The binder covers a mostly helical face of a plasmid stabilization protein from Bacteroidota. This surface runs from a short strand, past a pair of glutamates, to a patch of leucine and phenylalanine side chains.

Target sequence: MGKKIIWSSNALEQLEDIHFYILFESKSIQVADKVVDKIFDSTEILKSKPEIYKLDPKKDNNDGSFRVYFVYDYMISYRITPENIQILRIRHTSRKPKNF

Starting binder, an 82-residue helical miniprotein: MTERERYLAMLQKIKNEINAKPSLSPEEIRGYHEEAHGIHLEAIHNEEVTEDEKSEIFGRVLELVRLFFARDPEVYLEIISQ

Computed backbone of the complex, before any changes:
């Protein structure tokens, strides 16, 4: 038994926007559903292995609880708490990455 | 009736209305889309709805999106392009 996955309101709104975007771009409900399902399914491993992914490099004063990973071209940001895994946001990787 | 039950009932009512109609005009599809989207937005900001319940409600909204798209793909794509 691992931690419970909790989806923030921002993450759910972003997931709906992603579904609309992919549906519009691909003209395929199957493609849009598949991407959303993949993102949902990707969180399952976090229940048992919450620290499997790297620390969020953009989170100031990160105590090790803020982490990120990728599904397709989407970055999923999450936070580990004693009781839960909180899915904080989902963003397309074309947003300005941290580069020099 | 819980807020979860209320939102799910509202979404089910939309589904039942669509299933009772042999065809939908572009205006009807837009109206149902806006209603379903508004329900989603209201639910995700409602303190009385748990995070698990918000996820459940989102799944039901996606069921409606599938119905909207199936009824008229070109009209629905135009609606969501806004």
């Amino acid at each position: 038994m691992g931690k419970k996955i909790i989806w923030s309101s921002n993450a759910l709104e972003q997931l709906e926007d992603i579904h609309f975007y992919i549906l519009f771009e691909s003209k395929s409900i199957q493609v849009a559903d598949k991407v959303v399902d993949k993102i949902f399914d990707s969180t399952e491993i976090l229940k048992s292995k919450p620290e499997i992914y790297k620390l969020d490099p953009k989170k100031d004063n990160n105590d090790g609880s803020f982490r990120v990973y990728f599904v397709y071209d989407y970055m999923i940001s999450y936070r580990i708490t004693p009781e839960n895994i909180q899915i904080l946001r989902i963003r397309h990787t074309s947003r300005k990455p941290k580069n020099f | 009736m819980t807020e979860r039950e209320r939102y799910l009932a509202m979404l089910q009512k939309i589904k039942n209305e669509i299933n009772a109609k042999p065809s939908l005009s572009p205006e009807e599809i837009r109206g149902y889309h806006e209603e379903a989207h508004g329900i989603h937005l209201e639910a995700i900001h409602n303190e009385e709805v748990t995070e698990d319940e918000k996820s459940e409600i989102f799944g039901r909204v996606l069921e409606l999106v599938r119905l909207f798209f199936a009824r008229d793909p070109e009209v629905y794509l135009e609606i969501i392009s806004q």

All structures and binding effects described here are computed rather than measured. Each mutant of the binder is built on the baseline, the best design so far, and compared with it. Its swaps carry forward only if it becomes the new baseline.

The first mutant changes Phe69 to Gln in helix 3, where the ring rests on the target's Leu23 and Ile29. In the presence of this swap, predicted binding appears greatly diminished. No reliable bound structure emerges, perhaps because a polar amide covers these nonpolar side chains poorly.

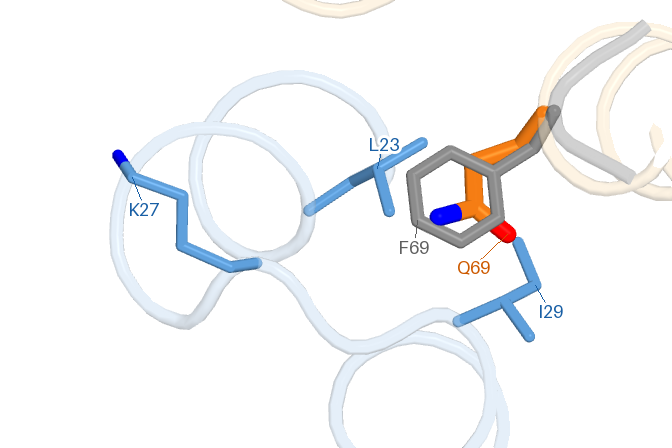
Phe69 to Gln, with the old side chain in gray, the new one in orange, and target Leu23, Lys27 and Ile29 in blue. Only one of the repeated predictions is pictured each time, with dashes for its possible hydrogen bonds; the text goes by what most predictions agree on, which may be fewer bonds.

Phe69 to Asp replaces the same ring over target Leu23 and Ile29. Modelled binding with aspartate worsens sharply. Again the binder cannot be placed with confidence, and burying a charge on this patch is probably costly.

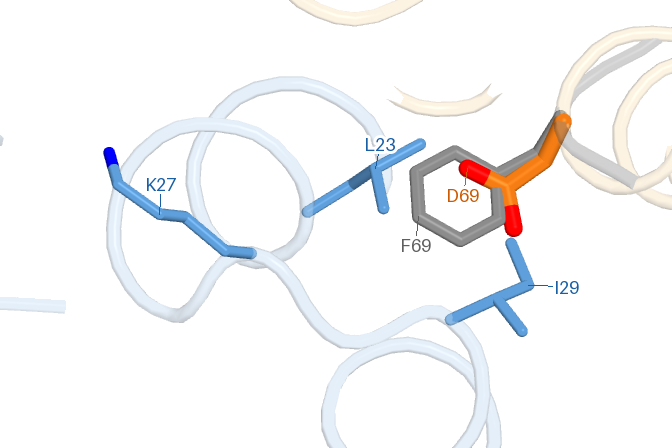
Phe69 to Asp, with target Leu23, Lys27 and Ile29.

Glu51 to Tyr, Phe58 to Ala and Ser81 to Arg come together. In helix 3, Glu51 touches target Ile6, and Phe58 lies against target Leu15, Glu16 and Phe40; in helix 4, Ser81 meets target Phe24. The combination is likely a major setback for predicted binding. It yields no dependable complex. Losing the large ring is a plausible cause, but the swaps cannot be separated.

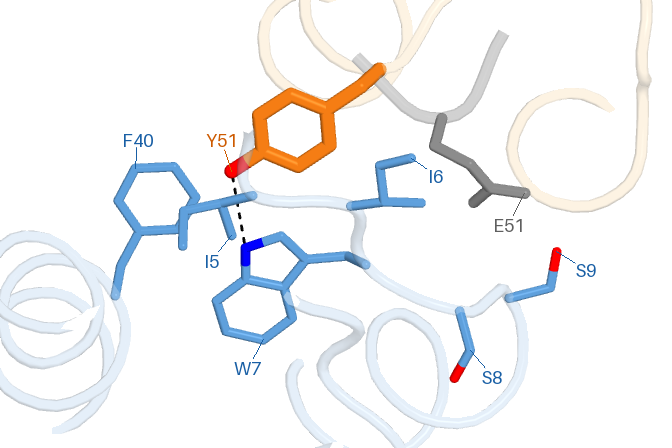
Glu51 to Tyr, with target Ile5 through Ser9 and Phe40.

Arg66 to Gly removes a helix 3 side chain that leans on target Ile29 and forms a salt bridge with target Asp33. With glycine present, computed binding appears enhanced, and this mutant becomes the baseline. Gly66 only grazes Ile29, while the binder's Val65 gains contact with target His19. Shedding the long arginine may let the helix settle more comfortably, outweighing the lost salt bridge.

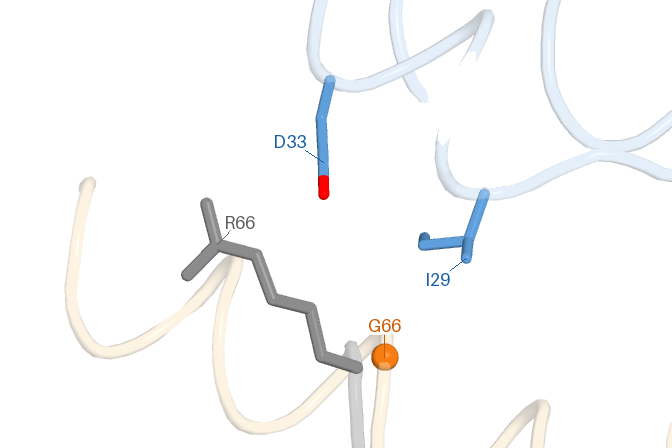
Arg66 to Gly, with target Ile29 and Asp33.

Ser81 to Gly trims a residue resting on target Phe24. Predicted binding with this swap holds. Gly81 hardly reaches the ring, and the binder's Ser55 loses touch with target Phe40, suggesting that neither serine contact contributes much.

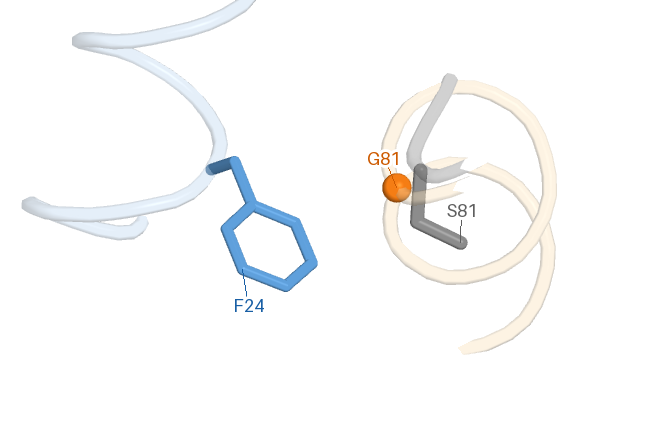
Ser81 to Gly, with target Phe24.

Another mutant combines Glu51 to Tyr, Phe58 to Trp and Leu77 to Met. Glu51 sits by target Ile6, Phe58 by target Leu15, Glu16 and Phe40, and Leu77, in helix 4, by target Leu23, Phe24 and Lys27. The set is predicted to be a severe setback. There is no trustworthy structure to explain it, though the larger rings may crowd the interface.

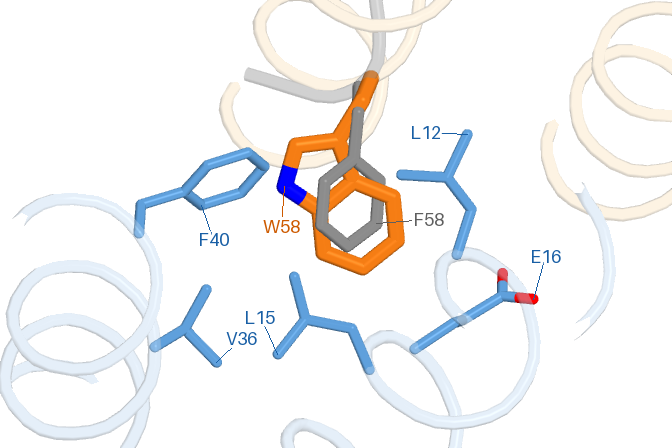
Phe58 to Trp, with target Leu12, Leu15, Glu16, Val36 and Phe40.

Ser55 to Ile alters a small polar residue in helix 3 that touches target Phe40. In the presence of isoleucine, modelled binding appears greatly enhanced, and the swap joins Gly66 in the baseline. Ile55 meets the same partner, so the gain probably comes from a branched hydrocarbon covering the aromatic ring better than a hydroxyl can.

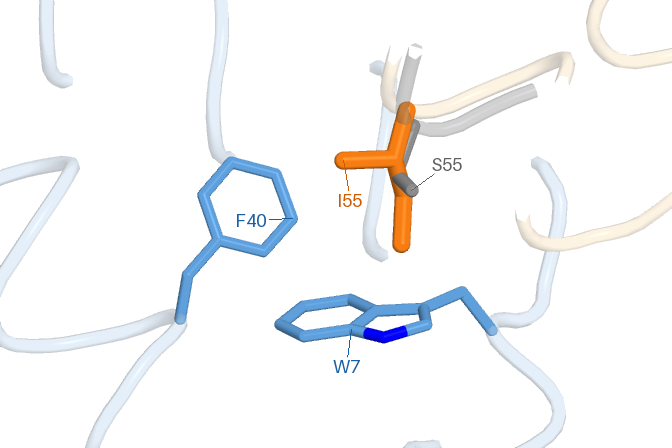
Ser55 to Ile, with target Trp7 and Phe40.

Phe68 to Leu changes a helix 3 residue with no lasting target contact. Computed binding with leucine holds. It also stays clear of the target, which presumably explains the indifference.

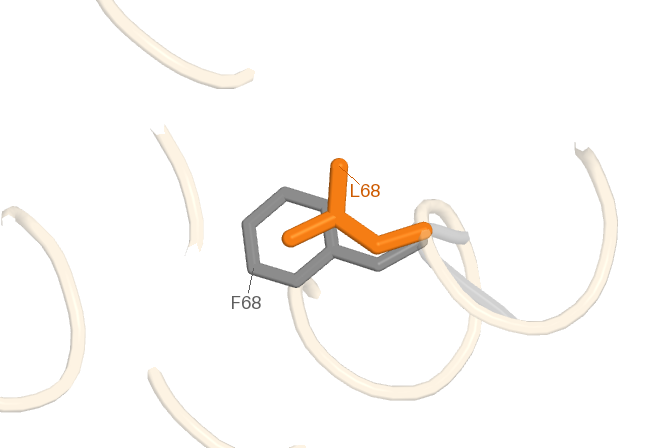
Phe68 to Leu, with no target residue close enough to draw.

Phe69 to Tyr adds a hydroxyl to a ring that now lies on target Leu23 and Lys27. The swap is likely a wash for predicted binding. Tyr69 keeps both contacts and adds a hydrogen bond to the Lys27 backbone. Nonpolar coverage seems to be what counts, and the new bond may merely replace one to water.

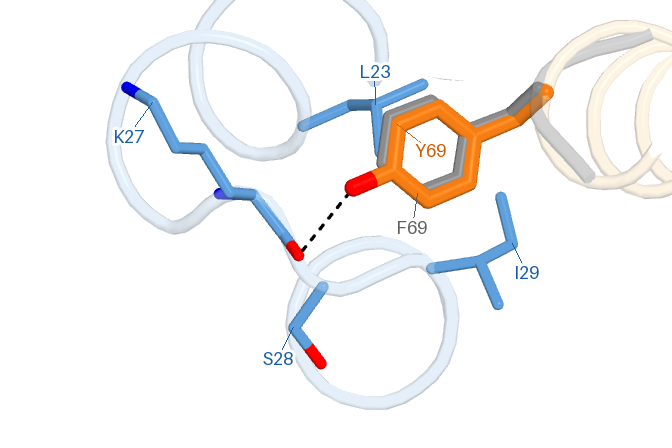
Phe69 to Tyr, with target Leu23, Lys27, Ser28 and Ile29.

His45 to Lys replaces a helix 2 residue that touches and hydrogen-bonds to target Ser9. In the presence of lysine, predicted binding appears unaffected. Lys45 only brushes Ser9, so that bond is probably dispensable.

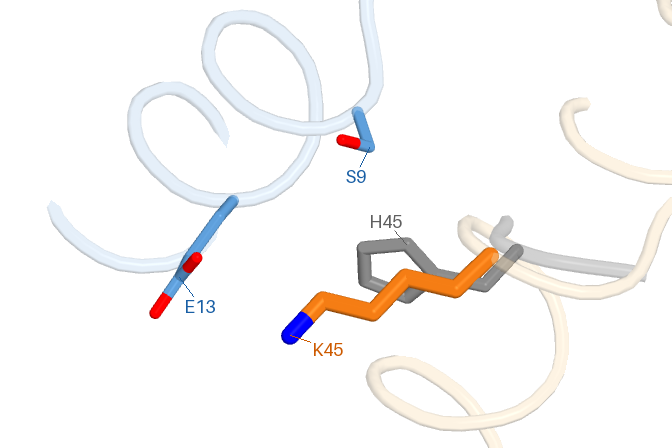
His45 to Lys, with target Ser9 and Glu13.

Glu51 to Thr, Gly66 to Ala and Phe69 to Leu span helix 3. Glu51 touches target Ile6 and hydrogen-bonds to the backbone of target Trp7, Gly66 grazes target Ile29, and Phe69 covers target Leu23 and Lys27. Modelled binding with all three holds. Thr51 keeps both strand contacts and Ala66 rests on Ile29, but Leu69 only skims Leu23 and Ile29, and binder Val65 leaves target His19. Small gains and losses may cancel.

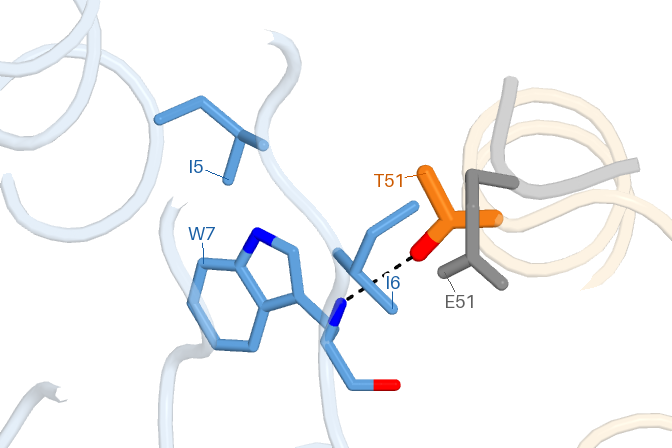
Glu51 to Thr, with target Ile5, Ile6 and Trp7.

Ile80 to Tyr enlarges a helix 4 residue nestled among target Phe20, Leu23 and Phe24. The swap is likely a setback for computed binding. Tyr80 keeps both phenylalanines and reaches target Tyr21 but gives up Leu23, suggesting that a long, flat ring fits this patch less well than a compact branch.

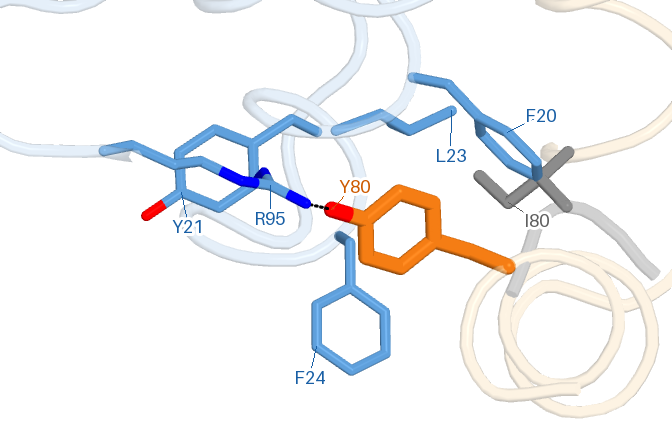
Ile80 to Tyr, with target Phe20, Tyr21, Leu23 and Phe24.

Leu41 to Met, Glu51 to Ser and Leu62 to Ser arrive together. Leu41 in helix 2 lies on target Glu13, Glu51 engages target Ile6 and the Trp7 backbone, and Leu62 in helix 3 lies on target His19. In their presence, predicted binding appears enhanced, and all three enter the baseline. Met41 stays on Glu13, Ser51 keeps the strand contacts and adds a hydrogen bond to the backbone of target Ile5, and Ser62 lightly brushes target His19 and Asp33.

Elsewhere, binder His40 trades its contacts with target Leu12 for a hydrogen bond to target Glu16, against which binder His37 no longer presses. Binder His45 gains a hydrogen bond to target Glu13, and binder Phe58 reaches target Val36. A short hydroxyl side chain may suit the strand's backbone, but no single swap can take the credit.

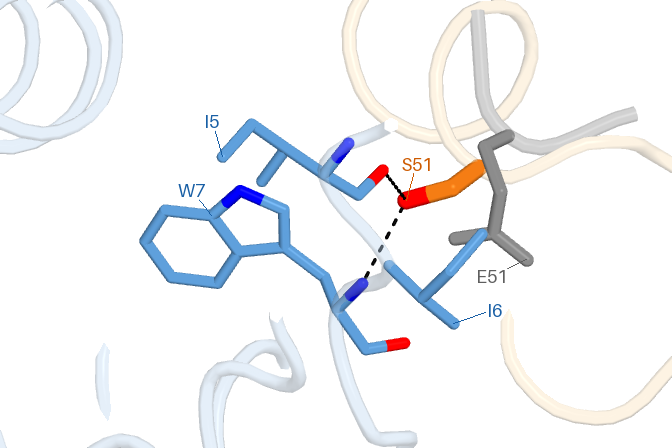
Glu51 to Ser, with target Ile5, Ile6 and Trp7.

His33 to Phe and His40 to Phe, both in helix 2, accompany Phe58 to Leu. His33 touches target Phe20, His40 bonds to target Glu16, and Phe58 spans target Leu15, Glu16, Val36 and Phe40. Computed binding with this trio worsens greatly. The new ring at 33 keeps Phe20, and the one at 40 meets target Leu12 and Glu16 without a hydrogen bond, while Leu58 retains only Leu15. Binder His45 also loses its bond to target Glu13, and binder Val65 leaves target Phe20. An underfilled pocket and lost polar contacts could both contribute.

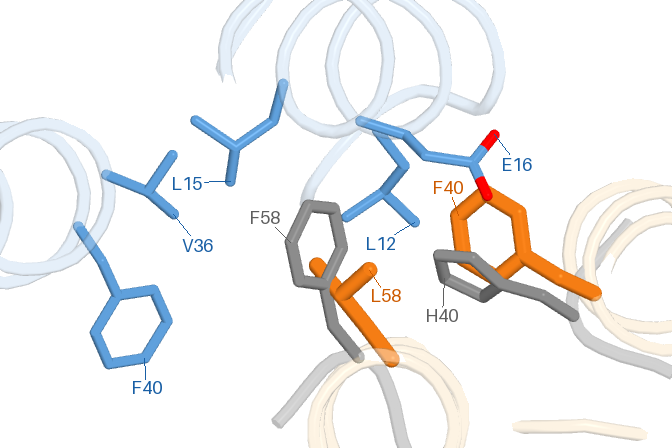
Phe58 to Leu and His40 to Phe, with target Leu12, Leu15, Glu16, Val36 and Phe40.

His40 to Tyr replaces the histidine that touches and bonds to target Glu16. The swap is predicted to be a wash. Tyr40 lies against target Leu12 and Glu16 and hydrogen-bonds to the Leu12 backbone. This may offset the loss of the Glu16 bond and of binder His45's bond to target Glu13.

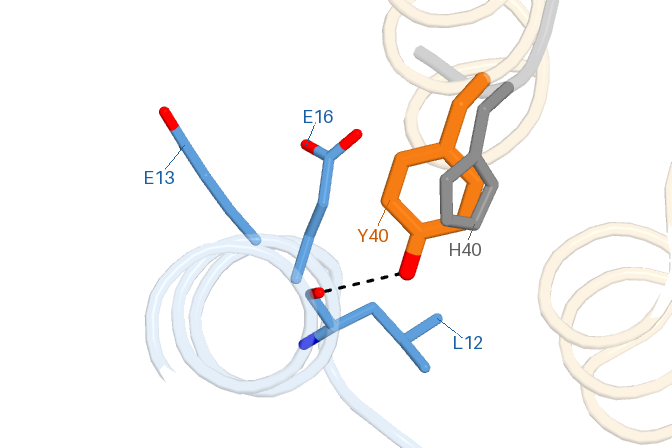
His40 to Tyr, with target Leu12, Glu13 and Glu16.

His37 to Lys, Ser51 to Asp and Val65 to Ser form the next mutant. His37 in helix 2 hydrogen-bonds to target Glu16, Ser51 engages the target strand from Ile5 to Trp7, and Val65 in helix 3 covers target His19 and Phe20. In their presence, modelled binding appears greatly diminished. Lys37 scarcely reaches Glu16, and Ser65 only skims target Phe20 and Ile29. Asp51 touches Ile6 and Trp7 and keeps the Trp7 backbone bond but loses the one to Ile5, while binder Ile55 parts from Trp7. The damage may be spread over all three sites.

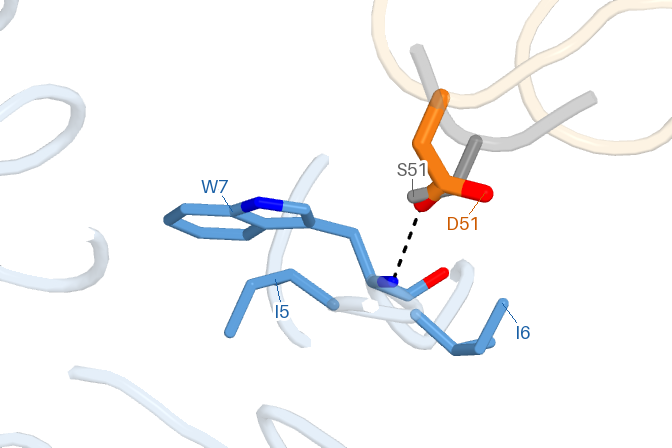
Ser51 to Asp, with target Ile5, Ile6 and Trp7.

Lys54 to Phe changes a helix 3 residue lying along target Leu12. Predicted binding with phenylalanine worsens. Phe54 keeps Leu12 and adds target Phe40, binder Phe58 reaches target His19, and binder Ser62 hydrogen-bonds to target His19 and Asp33. However, the binder's Ser51, Ile55 and Val65 lose their packing against target Ile6, Trp7 and His19, respectively. These mixed changes do not clearly explain the decline.

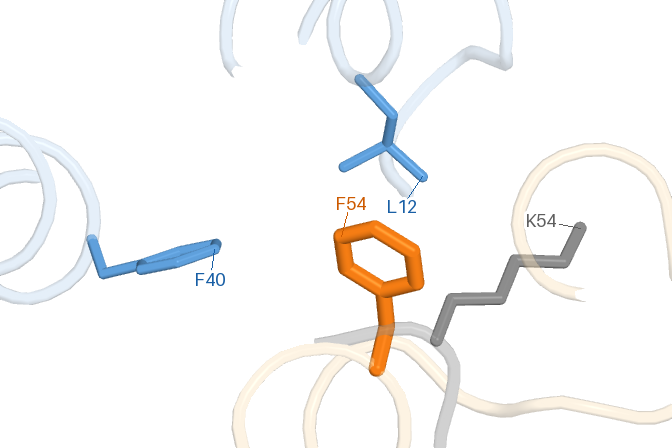
Lys54 to Phe, with target Leu12 and Phe40.

The best design overall carries Leu41 to Met, Glu51 to Ser, Ser55 to Ile, Leu62 to Ser and Arg66 to Gly. It is predicted to bind far better than the start, with a confidently modelled interface.

Its sequence: MTERERYLAMLQKIKNEINAKPSLSPEEIRGYHEEAHGIHMEAIHNEEVTSDEKIEIFGRVSELVGLFFARDPEVYLEIISQ

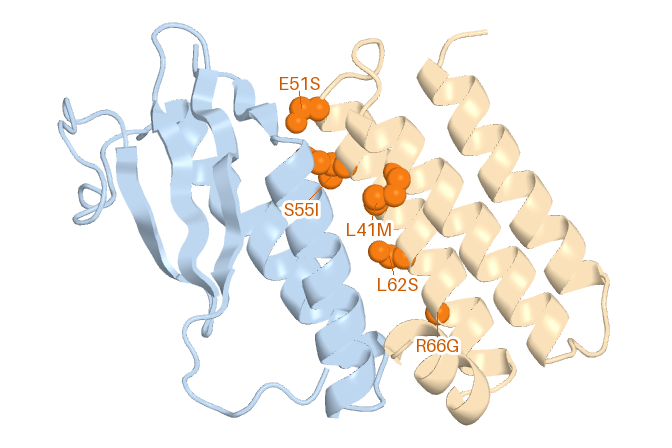
The whole final complex, with the target in pale blue, the binder in pale orange, and side chains that differ from the start as orange spheres.

Against this target, the predictions favor nonpolar cover at two sites. Around target Phe40, they favor isoleucine at binder position 55 and retaining Phe58, although that ring is only ever replaced alongside other swaps. Around target Phe20, Leu23 and Phe24, where the binder's Val65, Tyr76 and Leu77 also sit, they favor a compact Ile80 and a sizeable, largely nonpolar residue at 69. Binder position 66 does better small, even at the price of a salt bridge.

On evidence from combined swaps, the predictions also favor a short hydrogen-bonding residue at binder position 51 to meet the target's strand, and hydrogen-bonding rings at 37 and 40 near target Glu16. They argue against glutamine or aspartate at 69, tyrosine at 80 and phenylalanine at 54, while the swaps tried alone at 45, 68 and 81 make little difference.